User: The target is an anti-sigma factor antagonist from Thermomonosporaceae: MDFDISLLHHDSCTLLRIQGEIDVVSRARFEESMLGVLDAGQAMIVDMRQVTFCDSTGLNAIVSANRRAAERDVPIALVAPPPRVERVFHITGIDQYVPVYGSVREAIGSFGTPP

The starting nanobody, numbered sequentially along the chain, is: EVQVVESGGGLVQPGGSLRLSCAASGFTTGFRERIIGWYRQAPGNQHERVAIITFGGYRFYPDSVKGRFTISRDNAKNTGYLQMNSLKSEDTAVYYCAAFSLSDPDYAYWGQGTQVTVSS

Folding the sequences together gives this model.
Amino acid sequence: MDFDISLLHHDSCTLLRIQGEIDVVSRARFEESMLGVLDAGQAMIVDMRQVTFCDSTGLNAIVSANRRAAERDVPIALVAPPPRVERVFHITGIDQYVPVYGSVREAIGSFGTPP
Amino acid sequence: EVQVVESGGGLVQPGGSLRLSCAASGFTTGFRERIIGWYRQAPGNQHERVAIITFGGYRFYPDSVKGRFTISRDNAKNTGYLQMNSLKSEDTAVYYCAAFSLSDPDYAYWGQGTQVTVSS
Repeated sequence: MDFDISLLHHDSCTLLRIQGEIDVVSRARFEESMLGVLDAGQAMIVDMRQVTFCDSTGLNAIVSANRRAAERDVPIALVAPPPRVERVFHITGIDQYVPVYGSVREAIGSFGTPP
Repeated sequence: EVQVVESGGGLVQPGGSLRLSCAASGFTTGFRERIIGWYRQAPGNQHERVAIITFGGYRFYPDSVKGRFTISRDNAKNTGYLQMNSLKSEDTAVYYCAAFSLSDPDYAYWGQGTQVTVSS
């Protein structure tokens, strides 16, 4: 499956659906797409359900996006990242800052629920 | 052999400061591509995350230390740092450094720890 990105816009957020492998070849498209959403001031969901591989360059791109999200004061969430990425986020504690959900519905719910 | 080694711990009075160092050696895949983290453990407790710095220099802190602790890294020296200011008695713990990578079989290399004691 070739690497691909598609966007779905909502009033409150943008959903990025990522397909295929995130590696040194695709990293630039992946990172630029995330930063573009965040620079437009949109809350972002990174839907990784169809990601088949993600290496350290992909992990770094996600962290860079989280930095940009914090700079723009907009939320970011991941949906179903590859198990190795989820594991590294868990053991480092980065998952306390980059929320991970099992479904897009859960991620959308997290953005629209103020206390 | 890959190693991370902490240094800079010691005894300090409340309100004081310490700077911890995390010296890394033996990495074949490069230090600069790793996440560096500081963790602490007081007797009877689990490890608590204290600070993380990523490859790109992005930093994460829990609320308990935010504004008092600063993590940094010097990739040319393969070294991470934790500047600890306004220390409190509850900061007393063994502080551990770790280096993380998706490429490592166990995802992490941990140091042996350095004691920090905050007491009058």

Expert: All structures and binding effects described here are inferred by computation, not observed.

User: What does G56E/F100K/Y107F do to the nanobody?

Expert: Predicted affinity falls sharply, and the mutant cannot be placed reliably on the target. In the parent, CDR3 residue F100 rests on target I91 and T92, while Y107 hydrogen-bonds to target R84. A charge beside I91 and the loss of the tyrosine hydroxyl are both plausible costs. Binder G56 has no steady contact, but replacing a glycine could strain CDR2.

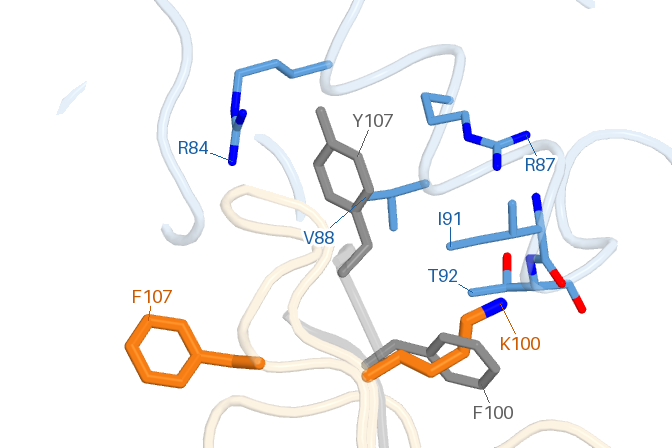
Y107F and F100K are laid onto the parent's pose near target R84, I91 and T92, with old side chains gray, new ones orange and target residues blue. Only one of the repeated predictions is pictured each time, with dashes for its possible hydrogen bonds; the text counts only contacts that most of the models share.

User: How about Y58D/Y107L?

Expert: This mutant is predicted to bind more tightly. In CDR2, Y58 lies against target V63 and R67; aspartate keeps both contacts and adds a salt bridge to the arginine. L107 gives up the hydrogen bond to target R84 but extends its packing to I91, and the backbone of binder D104 now bonds to R84. Either edit could be responsible, and both enter the new parent.

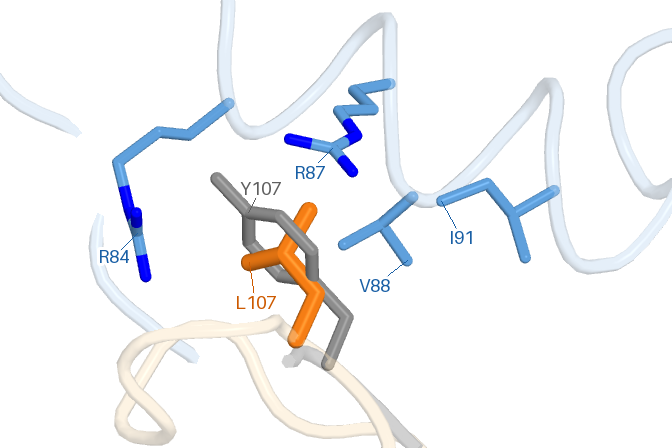
Y107L is shown with target R84, R87, V88 and I91.

User: What happens with D58F/F100V?

Expert: Predicted affinity is about unchanged, so the parent stays. F58 loses the salt bridge to target R67, though it still packs there and also reaches S64. V100 keeps target I91 and T92 and adds V88. A loss at one position may offset a gain at the other.

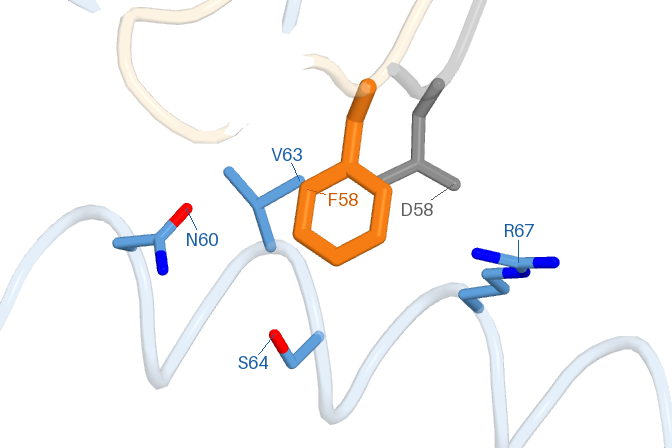
D58F appears beside target V63, S64 and R67.

User: And I52F/G56S?

Expert: The pair is expected to hurt badly and is not kept. I52 in CDR2 fits against target T92, G93 and I94, whereas phenylalanine shifts to I94 and Y97, and binder D58 loses touch with target V63. Binder position 56 only grazes target N60 either way. The ring may be too bulky, although the serine could also disturb the loop.

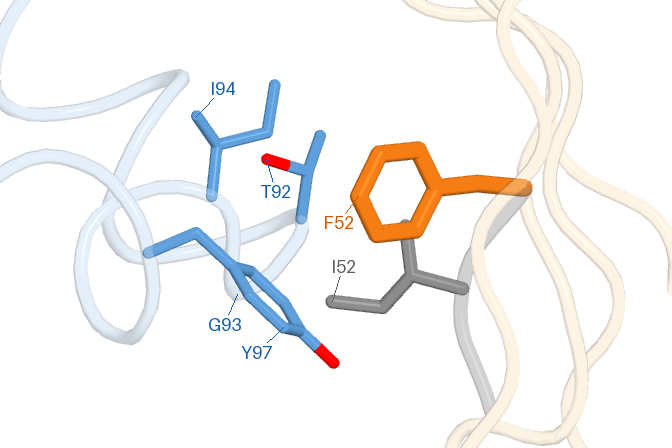
I52F is drawn with target T92, G93, I94 and Y97.

User: What is the effect of F55D/F100V?

Expert: Predicted affinity rises, and this mutant becomes the parent. Binder F55 merely leans on target N60, while aspartate forms a hydrogen bond, a natural match for that polar amide. V100 again adds target V88 to I91 and T92, suggesting that a compact branched side chain suits this largely nonpolar patch. This time the binder also retains its D58 salt bridge.

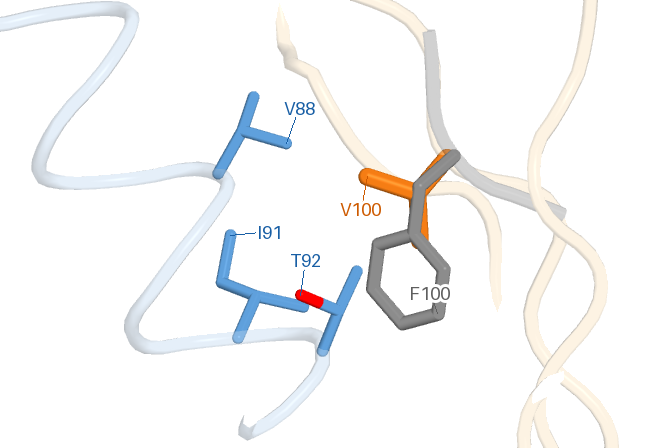
F100V is shown against target V88, I91 and T92.

User: How does I52L/A108W fare?

Expert: It is predicted to bind far more weakly, with no dependable bound arrangement, so it is dropped. The parent's I52 touches target T92 and I94, and leucine's different branching may fit them poorly. Binder A108 has no consistent contact, but there may be no room for tryptophan.

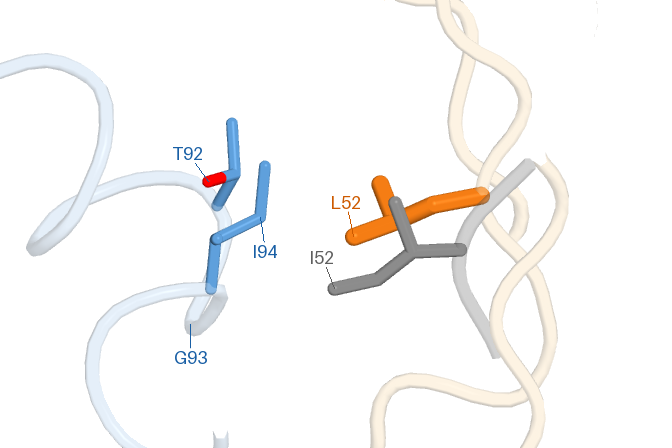
I52L appears with target T92, G93 and I94.

User: What about Y61F/V100F/L102Y?

Expert: These edits are expected to reduce affinity, and the parent stands. Binder Y61 bonds through its backbone to target Y97, which F61 only brushes. F100 loses target V88. L102 nestles among target D55, L59, R84, V85 and V88; tyrosine gains hydrogen bonds to the backbone of target C54 and D55 but loses V85. Backbone bonds from binder positions 102, 104 and 105 to target R84 also vanish, suggesting that the larger rings displace CDR3.

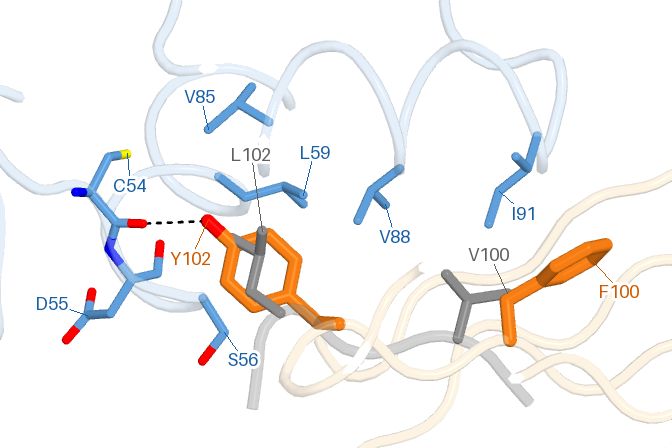
L102Y and V100F are drawn with target C54, D55, L59, V85, V88 and I91.

User: What follows from T54N/D55N/D58G?

Expert: Predicted affinity falls steeply, no convincing complex emerges, and the edits are discarded. In the parent, T54 touches target V63, binder D55 bonds to target N60, and D58 pairs with target R67. Glycine cannot form that salt bridge and may loosen CDR2 just as its other two contact residues change.

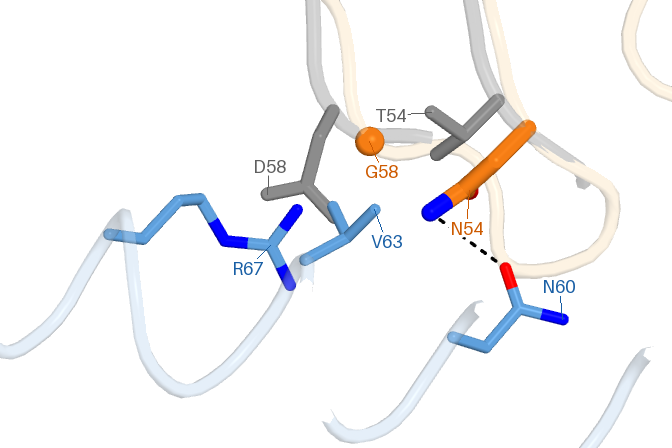
T54N and D58G are shown near target N60, V63 and R67.

User: And I35T/L102I/L107E?

Expert: This combination is expected to hurt greatly and is not carried forward. L107 lies along target R84, R87, V88 and I91, but glutamate holds no steady contact despite the nearby arginines, so nonpolar packing seems to matter more here than charge. I102 loses target L59 and R84, including the backbone bond. In CDR1, threonine touches target T92 as I35 does.

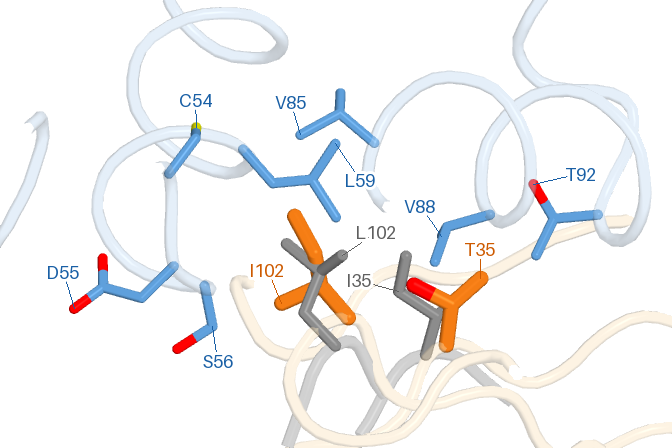
L102I and I35T appear with target D55, L59, V85, V88 and T92.

User: What does I52Q/D58L do?

Expert: The mutant is predicted to bind much more weakly and has no trustworthy placement, leaving the parent as it is. Glutamine would put a polar amide where I52 meets target T92 and I94, while leucine removes the charge that pairs with target R67. Either mismatch could contribute.

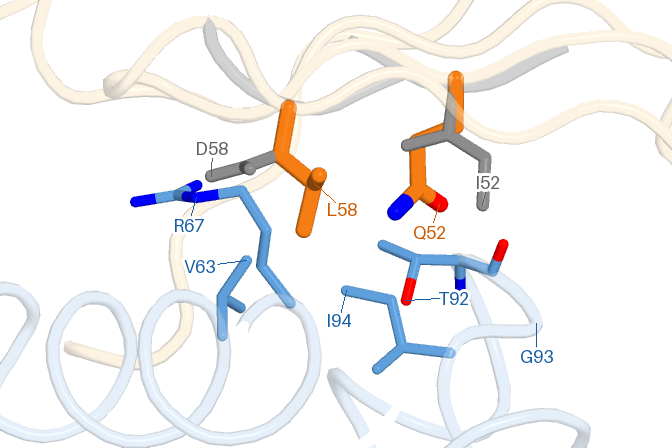
I52Q and D58L are overlaid on the parent's pose beside target V63, R67, T92 and I94.

User: How about T54H/F60W?

Expert: Predicted affinity falls a long way, so neither edit stays. H54 keeps threonine's contact with target V63 and adds I94. F60 spans target V63 and Y97, but tryptophan touches only Y97, and binder Y61 loses its backbone bond to that tyrosine. Two larger side chains may crowd CDR2 out of position.

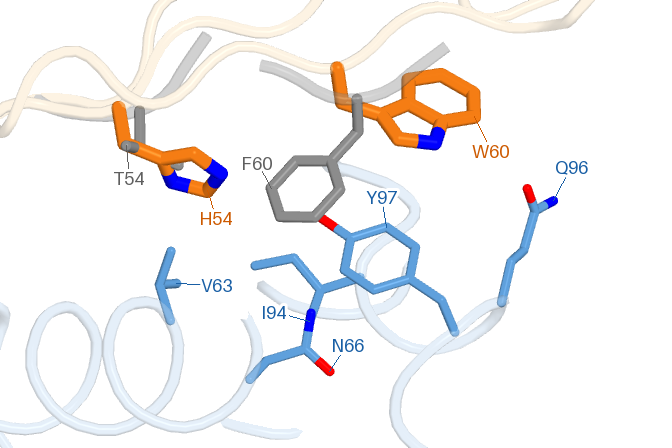
T54H and F60W are drawn with target V63, I94 and Y97.

User: What happens with F60H/L107V?

Expert: The pair is expected to reduce affinity severely and is set aside. H60 keeps target Y97 but loses V63, and the binder's Y61 backbone bond disappears again. V107 retains target R87 and V88 while losing R84 and I91, and binder V100 also leaves I91. Valine may be too short to replace leucine here.

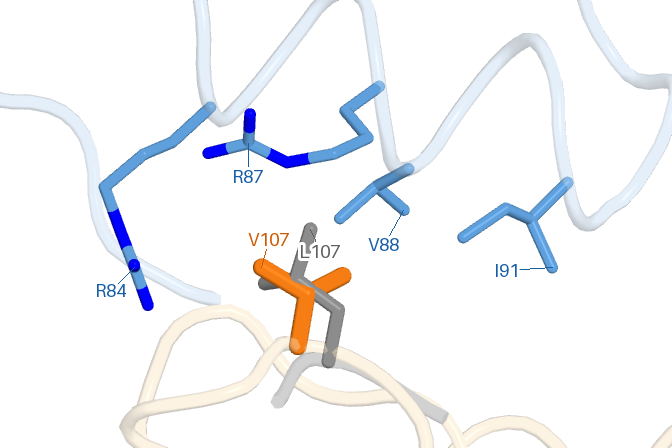
L107V is shown beside target R84, R87, V88 and I91.

User: And R32S/R34Y/F60L?

Expert: These edits are expected to enhance affinity, and all three pass into the parent. The contacts do not readily explain why. CDR1 positions 32 and 34 make no steady contact before or after, and L60 keeps target Y97 while losing V63. Unlike the W60 and H60 mutants, however, this one preserves the binder's Y61 backbone bond. Elsewhere, binder I35 gains target L59 and framework Y39 settles against target T92, while L107 loses target V88.

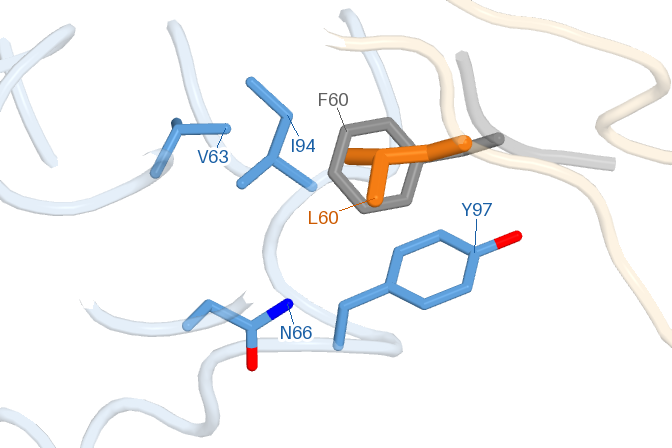
F60L appears with target V63, N66, I94 and Y97.

User: What is the effect of I52V/L102W?

Expert: Predicted affinity falls heavily, and the parent is retained. Shortening I52 to valine keeps target T92 but gives up G93 and I94. W102 reaches target S56, L59 and V88, losing leucine's contacts with target D55, R84 and V85 along with the backbone bond. One side chain seems too small and the other too large.

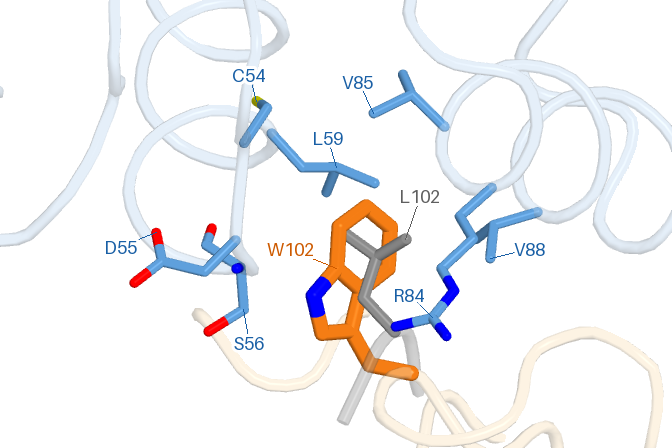
L102W is drawn among target D55, S56, L59, R84, V85 and V88.

User: How does D55F/V100F/L107N fare?

Expert: It is predicted to bind far more weakly and is not adopted. Binder F55 trades the side-chain hydrogen bond to target N60 for packing on S56, L59 and N60. F100 loses target V88, and N107 only skims target I91, where leucine covers R84, R87 and I91. A new salt bridge from binder D106 to target R87 apparently cannot compensate.

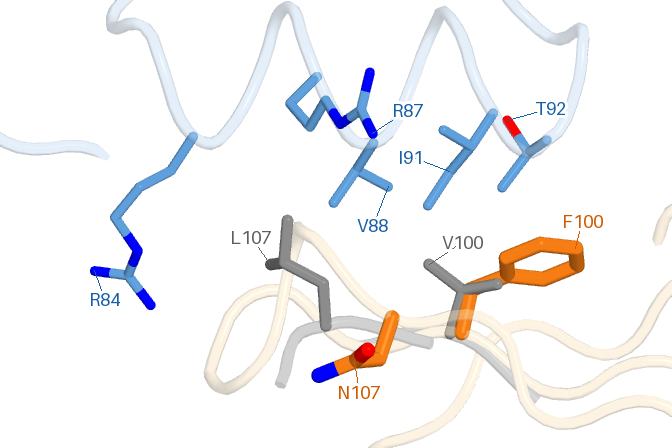
V100F and L107N are shown with target R84, R87, V88, I91 and T92.

User: What about L60F/L102D/L107I?

Expert: This set is expected to hurt severely, gives no reliable complex and is dropped. L102D is a likely cause, since it would put a negative charge among target L59, V85 and V88, close to the target's own D55. Still, the other edits replace leucines that touch target Y97 and the R84, R87 and I91 surface, and may share the blame.

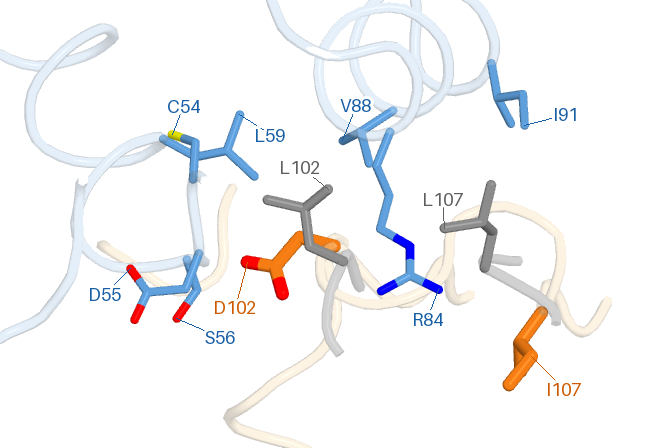
L102D and L107I appear near target D55, L59, R84, V88 and I91.

User: What does D58Y/V100F do?

Expert: Predicted affinity falls sharply with these two starting residues restored, so the parent stays. Y58 rests on target V63 and R67 but lacks aspartate's salt bridge to R67 and hydrogen bond to S64. F100 again loses target V88. Both losses plausibly contribute.

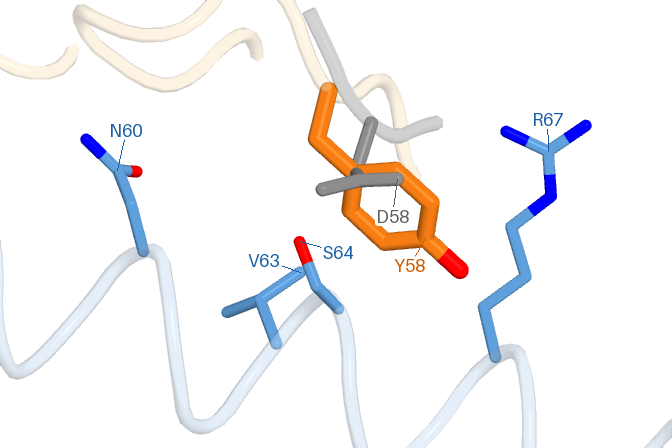
D58Y is drawn beside target V63, S64 and R67.

User: Which design comes out best overall?

Expert: The R32S/R34Y/F55D/Y58D/F60L/F100V/Y107L mutant has a confidently modelled interface and is predicted to bind far more tightly than the starting nanobody. Its sequence is: EVQVVESGGGLVQPGGSLRLSCAASGFTTGFSEYIIGWYRQAPGNQHERVAIITDGGDRLYPDSVKGRFTISRDNAKNTGYLQMNSLKSEDTAVYYCAAVSLSDPDLAYWGQGTQVTVSS

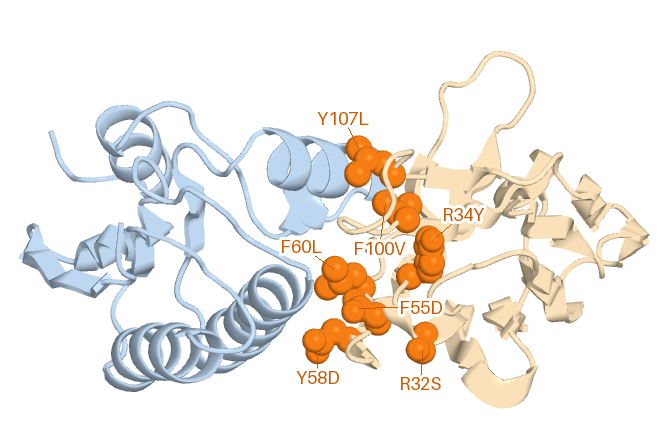
The whole final complex shows the target in pale blue and the binder in pale orange, with side chains that differ from the start as orange spheres.

User: What does this target want from a binder?

Expert: The predictions favor medium-sized aliphatic side chains on its nonpolar surface and aspartates facing its polar helix residues. Every mutant combines edits, so each preference is an inference.

In CDR3, they favor V100 against target V88, I91 and T92, L102 among target L59, V85 and V88, and L107 along target R84, R87 and I91. In CDR2, they favor I52 against target T92, G93 and I94, T54 on target V63, and L60 on target Y97. Binder D55 supplies a hydrogen bond to target N60, and binder D58 engages target S64 and R67. Backbone bonds from binder Y61 to target Y97, and from binder L102 and D104 to target R84, also appear worth preserving.

The predictions disfavor bulky rings at binder positions 52, 100 and 102, and polar or charged replacements there or at 107. Shape seems to count as well as hydrophobicity: every mutant that replaces binder I52 or L102, even with a close aliphatic relative, is predicted to bind more weakly.